# Fitting a minibinder to a surface of strand, helix and loop

A surface that mixes nonpolar side chains with polar backbone groups poses a double problem: a binder must cover the former without depriving the latter of hydrogen bonds. Here a 71-residue minibinder faced such a site on a pyruvate/ketoisovalerate oxidoreductase catalytic domain-containing protein from the Terrabacteria group. All structures and binding outcomes were computed, and none was checked by experiment.

Target sequence: MPTHEIIISGFGGQGVLFLGEVLAHAAVHDGHHVTWLPAYGPEQRGGTASCTVVISDRPIASPVVADPTILVAMNRPSLDQFESTVRPGGLIVCDATMVEHQPVRTDMQVVWVPATAIAAELSAPRAANVVMLGALLAARPILSDAGIRAALEEKVRDPDARAMNLLALERGARELLRPVGSP

Starting binder: MISEEEFKKLMREFLRENLSDTYTPEEIEKLVEYFYQAFLMGAFPISLKLFGAANGLPKEKYDEFIKKIYQ

Binder helix 3 lay against target Glu21, Ala24 and His25 and the strand around Trp36. Helix 2 reached the same strand and, with the residues preceding it, the target loop from Pro59 to Pro63. Each variant was built from and compared with the parent sequence, the best design up to that point.

## 1. Y23W/N55L

In the computational screen, Y23W/N55L was predicted to weaken binding greatly. Binder Tyr23 had rested on target Pro59 and Ala61, while binder Asn55 grazed target His33. The variant could not be placed reliably. A bulkier indole may have fitted the loop poorly, but neither substitution was tested alone.

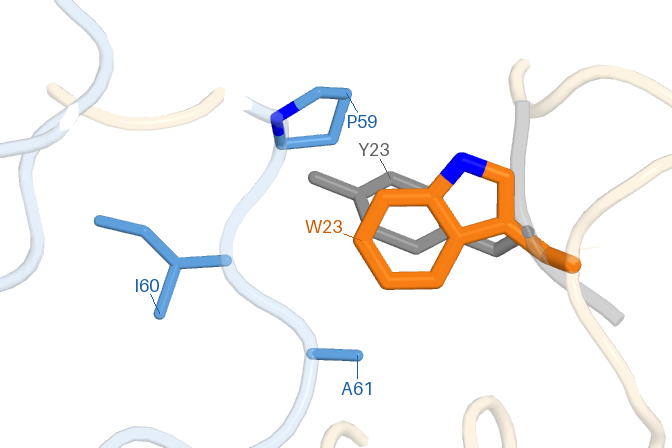
Y23W overlaid on the parent pose near target Pro59, Ile60 and Ala61, with the old side chain gray, the new one orange and target residues blue. The close-ups each come from a single predicted structure, whose polar contacts are dashed; the text counts only contacts that most of the models share.

## 2. L31Q/A43L

With L31Q/A43L, predicted binding fell sharply, and no dependable complex emerged. Binder Leu31 had lightly touched target Ile60 and Ala61, and binder Ala43 had sat against target Trp36 and Pro38. Added polarity at the first position or bulk at the second could have been responsible.

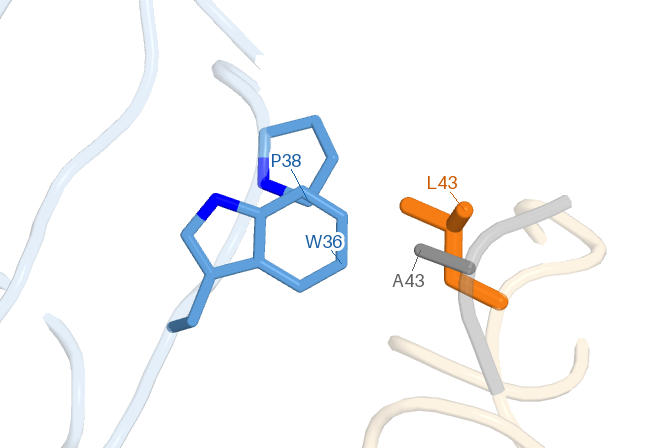
A43L beside target Trp36 and Pro38.

## 3. E27Y/A43P

Once the binder took on E27Y/A43P, its engagement was expected to be severely impaired. Binder Glu27 had contacted target Ala61, but the variant's placement was uncertain. Proline, lacking an amide hydrogen, might have disturbed helix 3 where it met target Trp36, although the tyrosine could also have contributed.

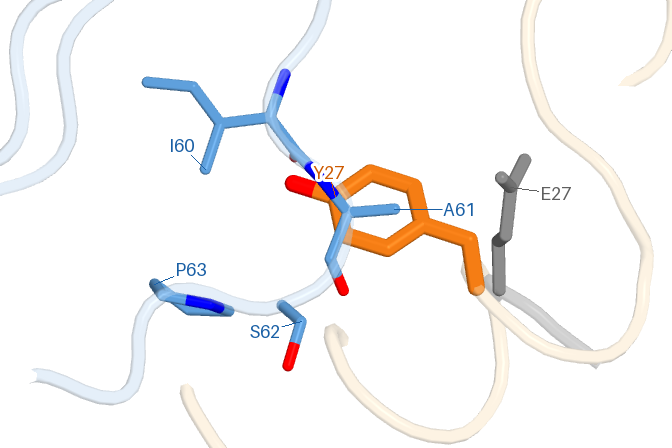
E27Y overlaid on the parent pose near target Ile60 through Pro63.

## 4. Y34I

For Y34I, the computed verdict was strongly unfavorable. Binder Tyr34 had packed against target Thr35, Leu37 and Pro63 and hydrogen-bonded to the target's Trp36 backbone. Isoleucine has neither the ring's reach nor its hydroxyl, which probably explained why no convincing bound arrangement remained.

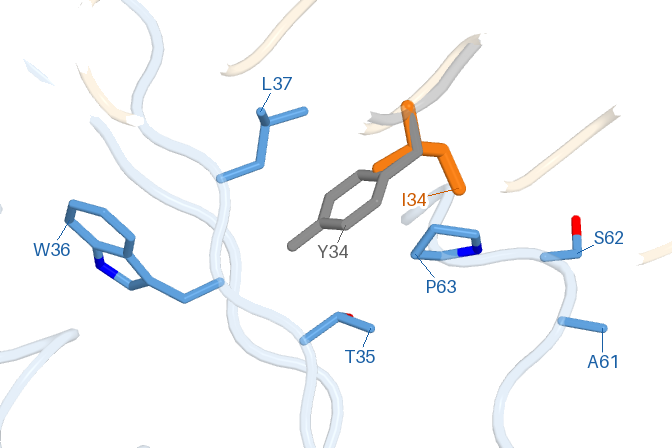
Y34I overlaid on the parent pose near target Thr35, Trp36, Leu37 and Pro63.

## 5. E27K

The screen predicted much weaker binding for E27K, with no settled orientation. Binder Glu27 had leaned only on the uncharged target Ala61, so its contacts did not explain the cost of reversing its charge.

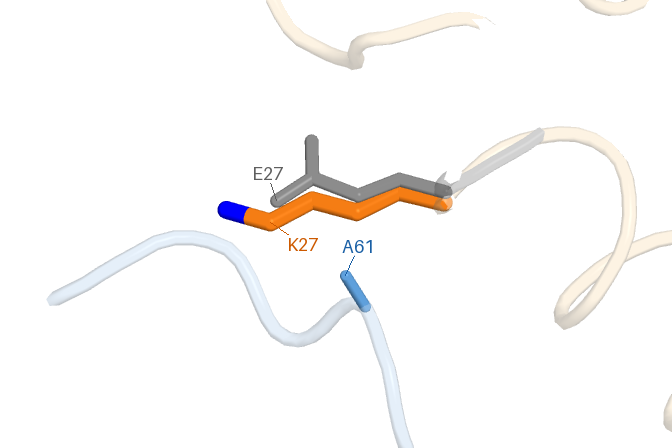
E27K overlaid on the parent pose near target Ala61.

## 6. L50Y/N55K

With L50Y/N55K, modelled binding went down. Binder Leu50 had touched target Ala24, His25 and Trp36; tyrosine kept the first two and hydrogen-bonded to target Glu21, but lost Trp36. Binder Lys55 formed a hydrogen bond to target His33, and binder Met41 and Ala53 reached target Tyr40 and Val28, respectively. These gains may not have repaid the lost packing or the cost of removing water from polar groups.

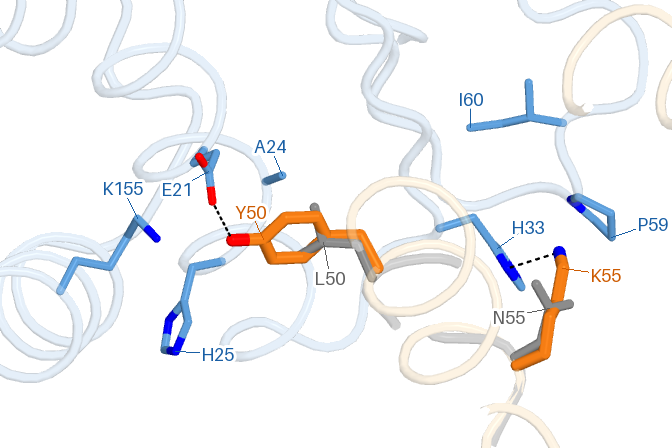
L50Y/N55K with target residues including Glu21, Ala24, His25 and His33.

## 7. Y34H/L50F

A binder carrying Y34H/L50F was expected to engage less well. Binder His34 still met target Leu37 and Pro63 but lost Thr35 and the hydrogen bond to the Trp36 backbone. Binder Phe50 lay on target Glu21, Ala24 and His25 without reaching Trp36, against which binder Ser47 now packed. The missing hydrogen bond was one plausible cause.

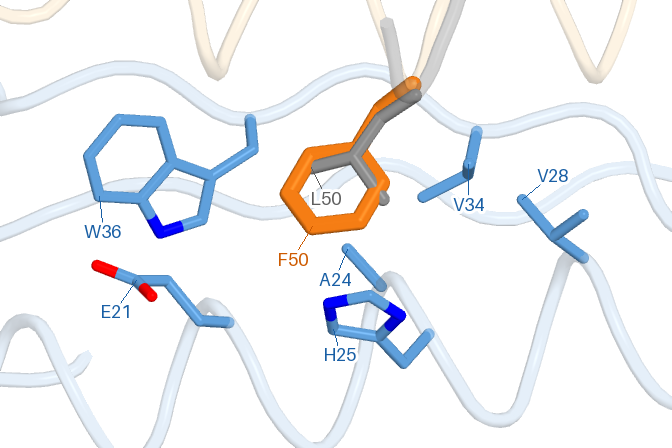
L50F with target Glu21, Ala24, His25, Val28, Val34 and Trp36.

## 8. L50F/F65L

For L50F/F65L, the predicted verdict was favorable, and both substitutions entered the parent sequence. Binder Phe50 retained leucine's contacts with target Ala24, His25 and Trp36 and added Glu21. Its broad nonpolar ring plausibly bridged the target's helix and strand better, though binder position 65, without lasting target contact, could have acted indirectly. The result also pointed toward Y34H as the liability in variant 7.

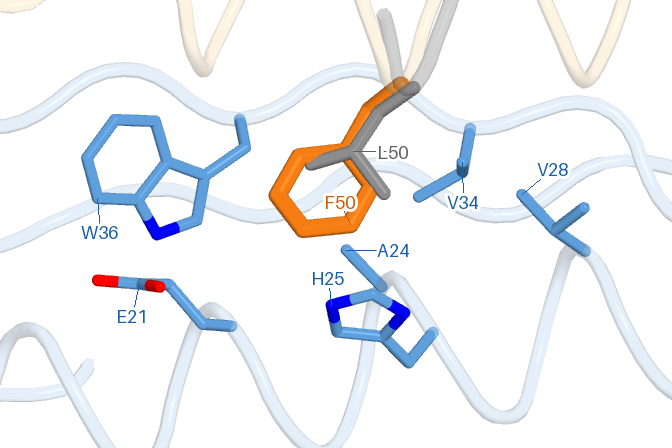
L50F among target residues including Glu21, Ala24, His25 and Trp36.

## 9. Y34Q/A38Q/F50P

In the screen, Y34Q/A38Q/F50P was predicted to weaken binding drastically, leaving no trustworthy complex. The binder lost two interfacial rings, received a proline within helix 3 and gained bulk where its Ala38 had brushed target Leu37. Any of these might have sufficed.

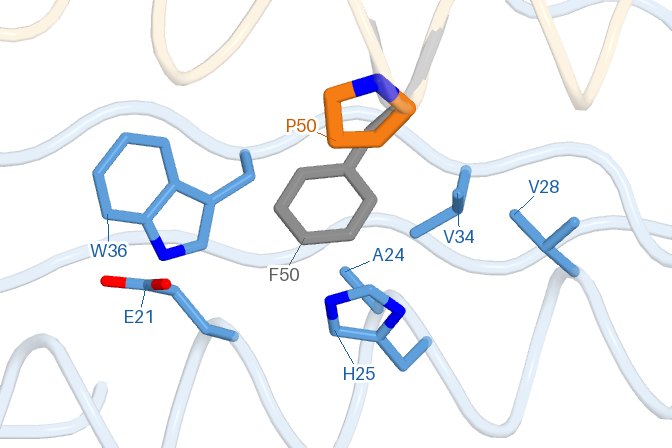
F50P overlaid on the parent pose near target Glu21, Ala24, His25 and Trp36.

## 10. S20G

With S20G, predicted binding stayed about level. Neither serine nor glycine at this position in binder helix 1 made persistent contact with the target, and the parent sequence kept serine.

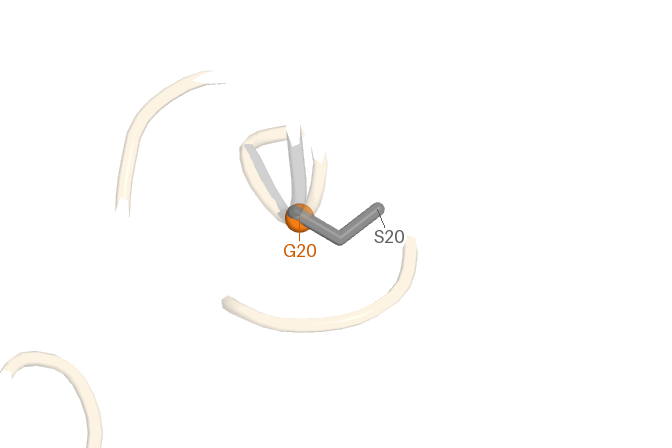
S20G, with no target residue close enough to be drawn.

## 11. F50R

When the binder took on F50R, its modelled engagement was badly impaired and its placement became uncertain. Arginine might in principle have paired with target Glu21, but its charged group probably suited target Ala24 and Trp36 much less than the phenyl ring had.

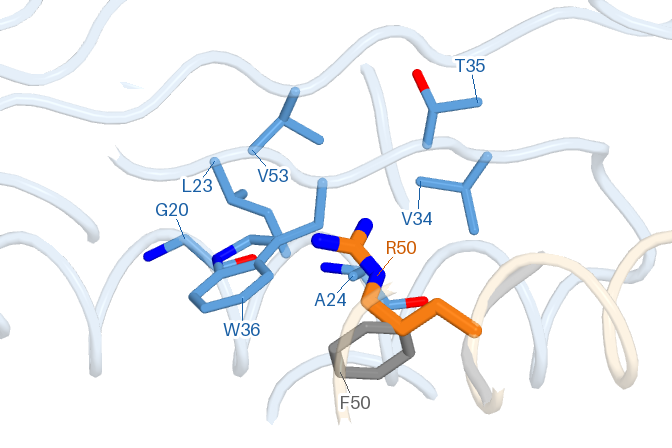
F50R overlaid on the parent pose near target Ala24, Val34, Thr35 and Trp36.

## 12. K30R/Y34Q/F50Y

The computed verdict on K30R/Y34Q/F50Y was strongly unfavorable, with no reliable binding geometry. Binder Lys30 had only skimmed target Ala61. Earlier variants cast more suspicion on the loss of binder Tyr34 and the hydroxyl added at position 50, but the effects could not be separated.

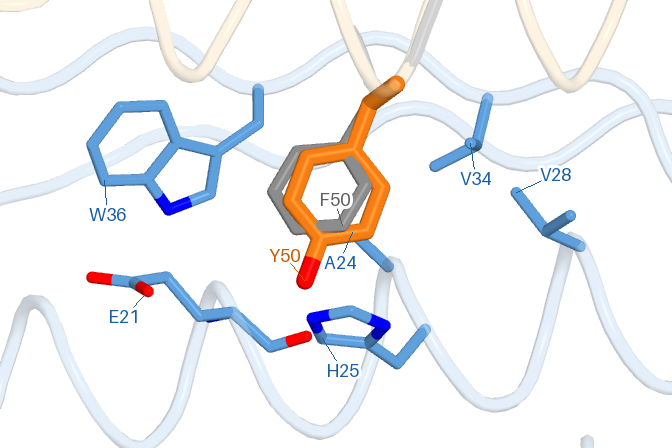
F50Y overlaid on the parent pose near target Glu21, Ala24, His25 and Trp36.

## 13. A43I

The screen predicted that A43I would weaken binding greatly. Binder Ile43 kept target Trp36 but exchanged Pro38 for Leu17 and Leu37. Binder Tyr34, Phe35 and Phe50 gained contacts with target Val64, Leu37 and Val28, respectively, yet Tyr34 lost its hydrogen bond to the target backbone. The branched side chain apparently shifted the interface at a cost that the new packing could not offset.

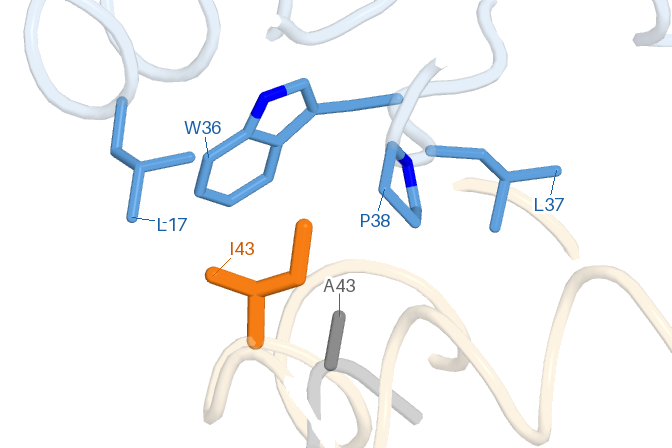
A43I with target Leu17, Trp36, Leu37 and Pro38.

## 14. Y23R/E27S/I46L

With Y23R/E27S/I46L, predicted binding dropped steeply, and no clear complex was found. In the parent sequence, binder Tyr23 covered target Pro59 through Ala61 and hydrogen-bonded to the Ile60 backbone. Binder Glu27 met target Ala61, and binder Ile46 met target Glu21 and Trp36. Disturbing either the loop contacts or the helix 3 packing could have caused the loss.

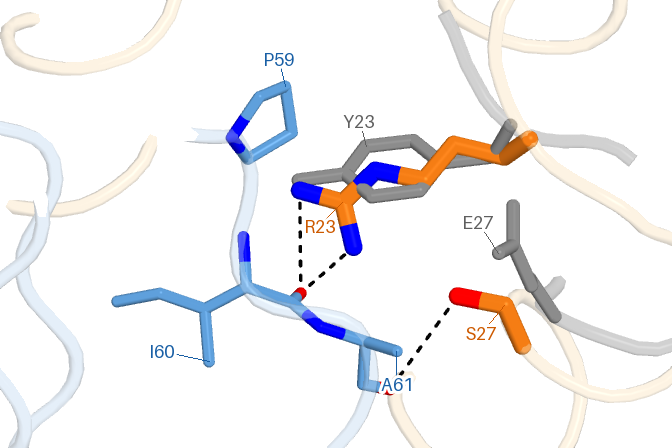
Y23R/E27S near target Pro59, Ile60 and Ala61.

## 15. A54S

A binder carrying A54S was expected to engage the target better, and this became the parent sequence. Binder Ala54 had simply rested on target His33. Ser54 kept that contact, hydrogen-bonded to His33 through its own backbone, and both touched target Val34 and hydrogen-bonded to its backbone. A small hydroxyl-bearing side chain seemed well matched to the strand's polar groups.

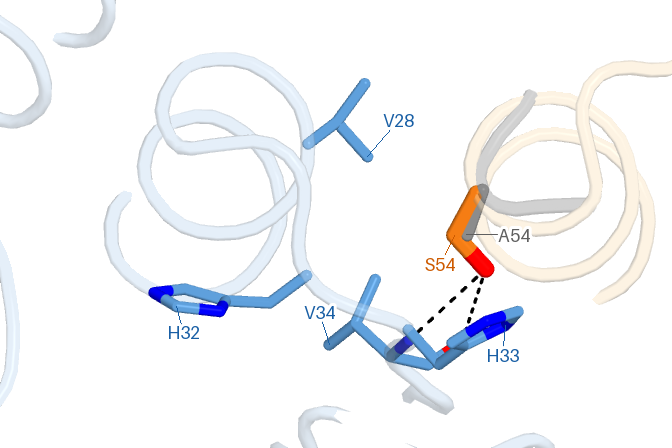
A54S with target Val28, His32, His33 and Val34.

## 16. E5K/F35L/A43G

For E5K/F35L/A43G, the predicted verdict was favorable, and all three were retained. Binder positions 5 and 35 had no sustained target contact before or after. Binder Gly43 only grazed target Trp36 and Pro38, where alanine had packed, while binder Leu31 settled onto target Ala61 and binder Tyr34 onto target Thr35 and Trp36. Removing a methyl group may have let helix 2 seat more closely, but A43G was not tested alone.

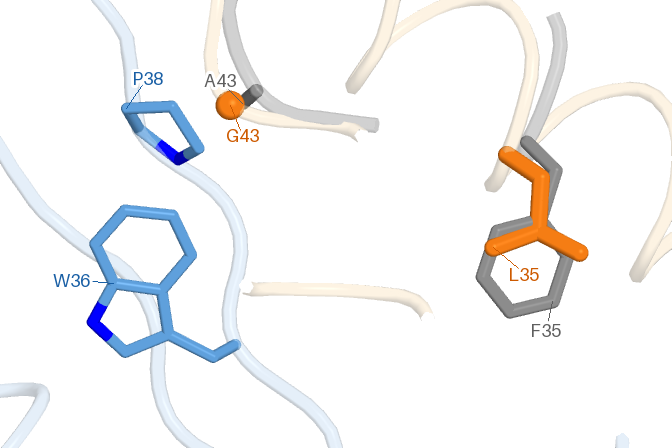
A43G/F35L with target Trp36 and Pro38.

## What the target favored

The best design carried E5K/F35L/A43G/L50F/A54S/F65L. Its interface was modelled with confidence, and its predicted binding was far better than that of the starting binder.

Final binder: MISEKEFKKLMREFLRENLSDTYTPEEIEKLVEYLYQAFLMGGFPISLKFFGASNGLPKEKYDELIKKIYQ

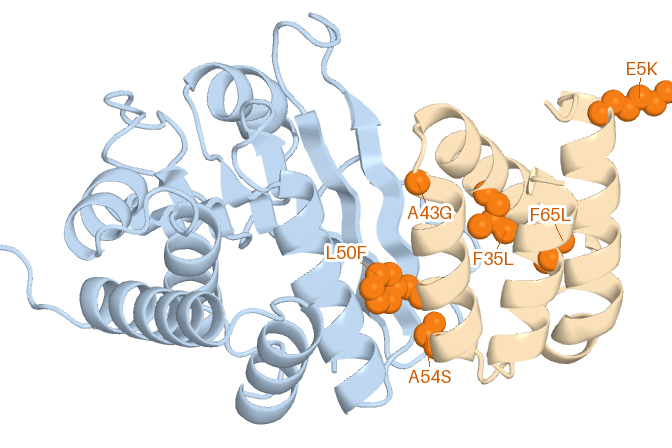
The final complex, with the target pale blue, the binder pale orange and side chains that differ from the start as orange spheres.

The predictions favored a binder that packed around target Trp36 while hydrogen-bonding to the backbone of its strand. Binder Tyr34, Ser47 and Ser54 supplied those bonds, and the nonpolar Ile46 and Phe50 spanned the target's strand and helix. Binder Thr22, Tyr23, Glu27 and Leu31 covered the target loop, Met41 lay on target Pro38 and Ala39, and binder position 43 fared best as glycine or alanine.

The predictions disfavored bulk at binder position 43 and positive charge at 27 or 50. Every variant that replaced Tyr34 also fared worse, as did those replacing Tyr23 or placing proline in helix 3, although these last changes were tested only in combination. Additional contacts alone were a poor guide: the favored designs added them while preserving both the packing on target Trp36 and the hydrogen bonds to its backbone.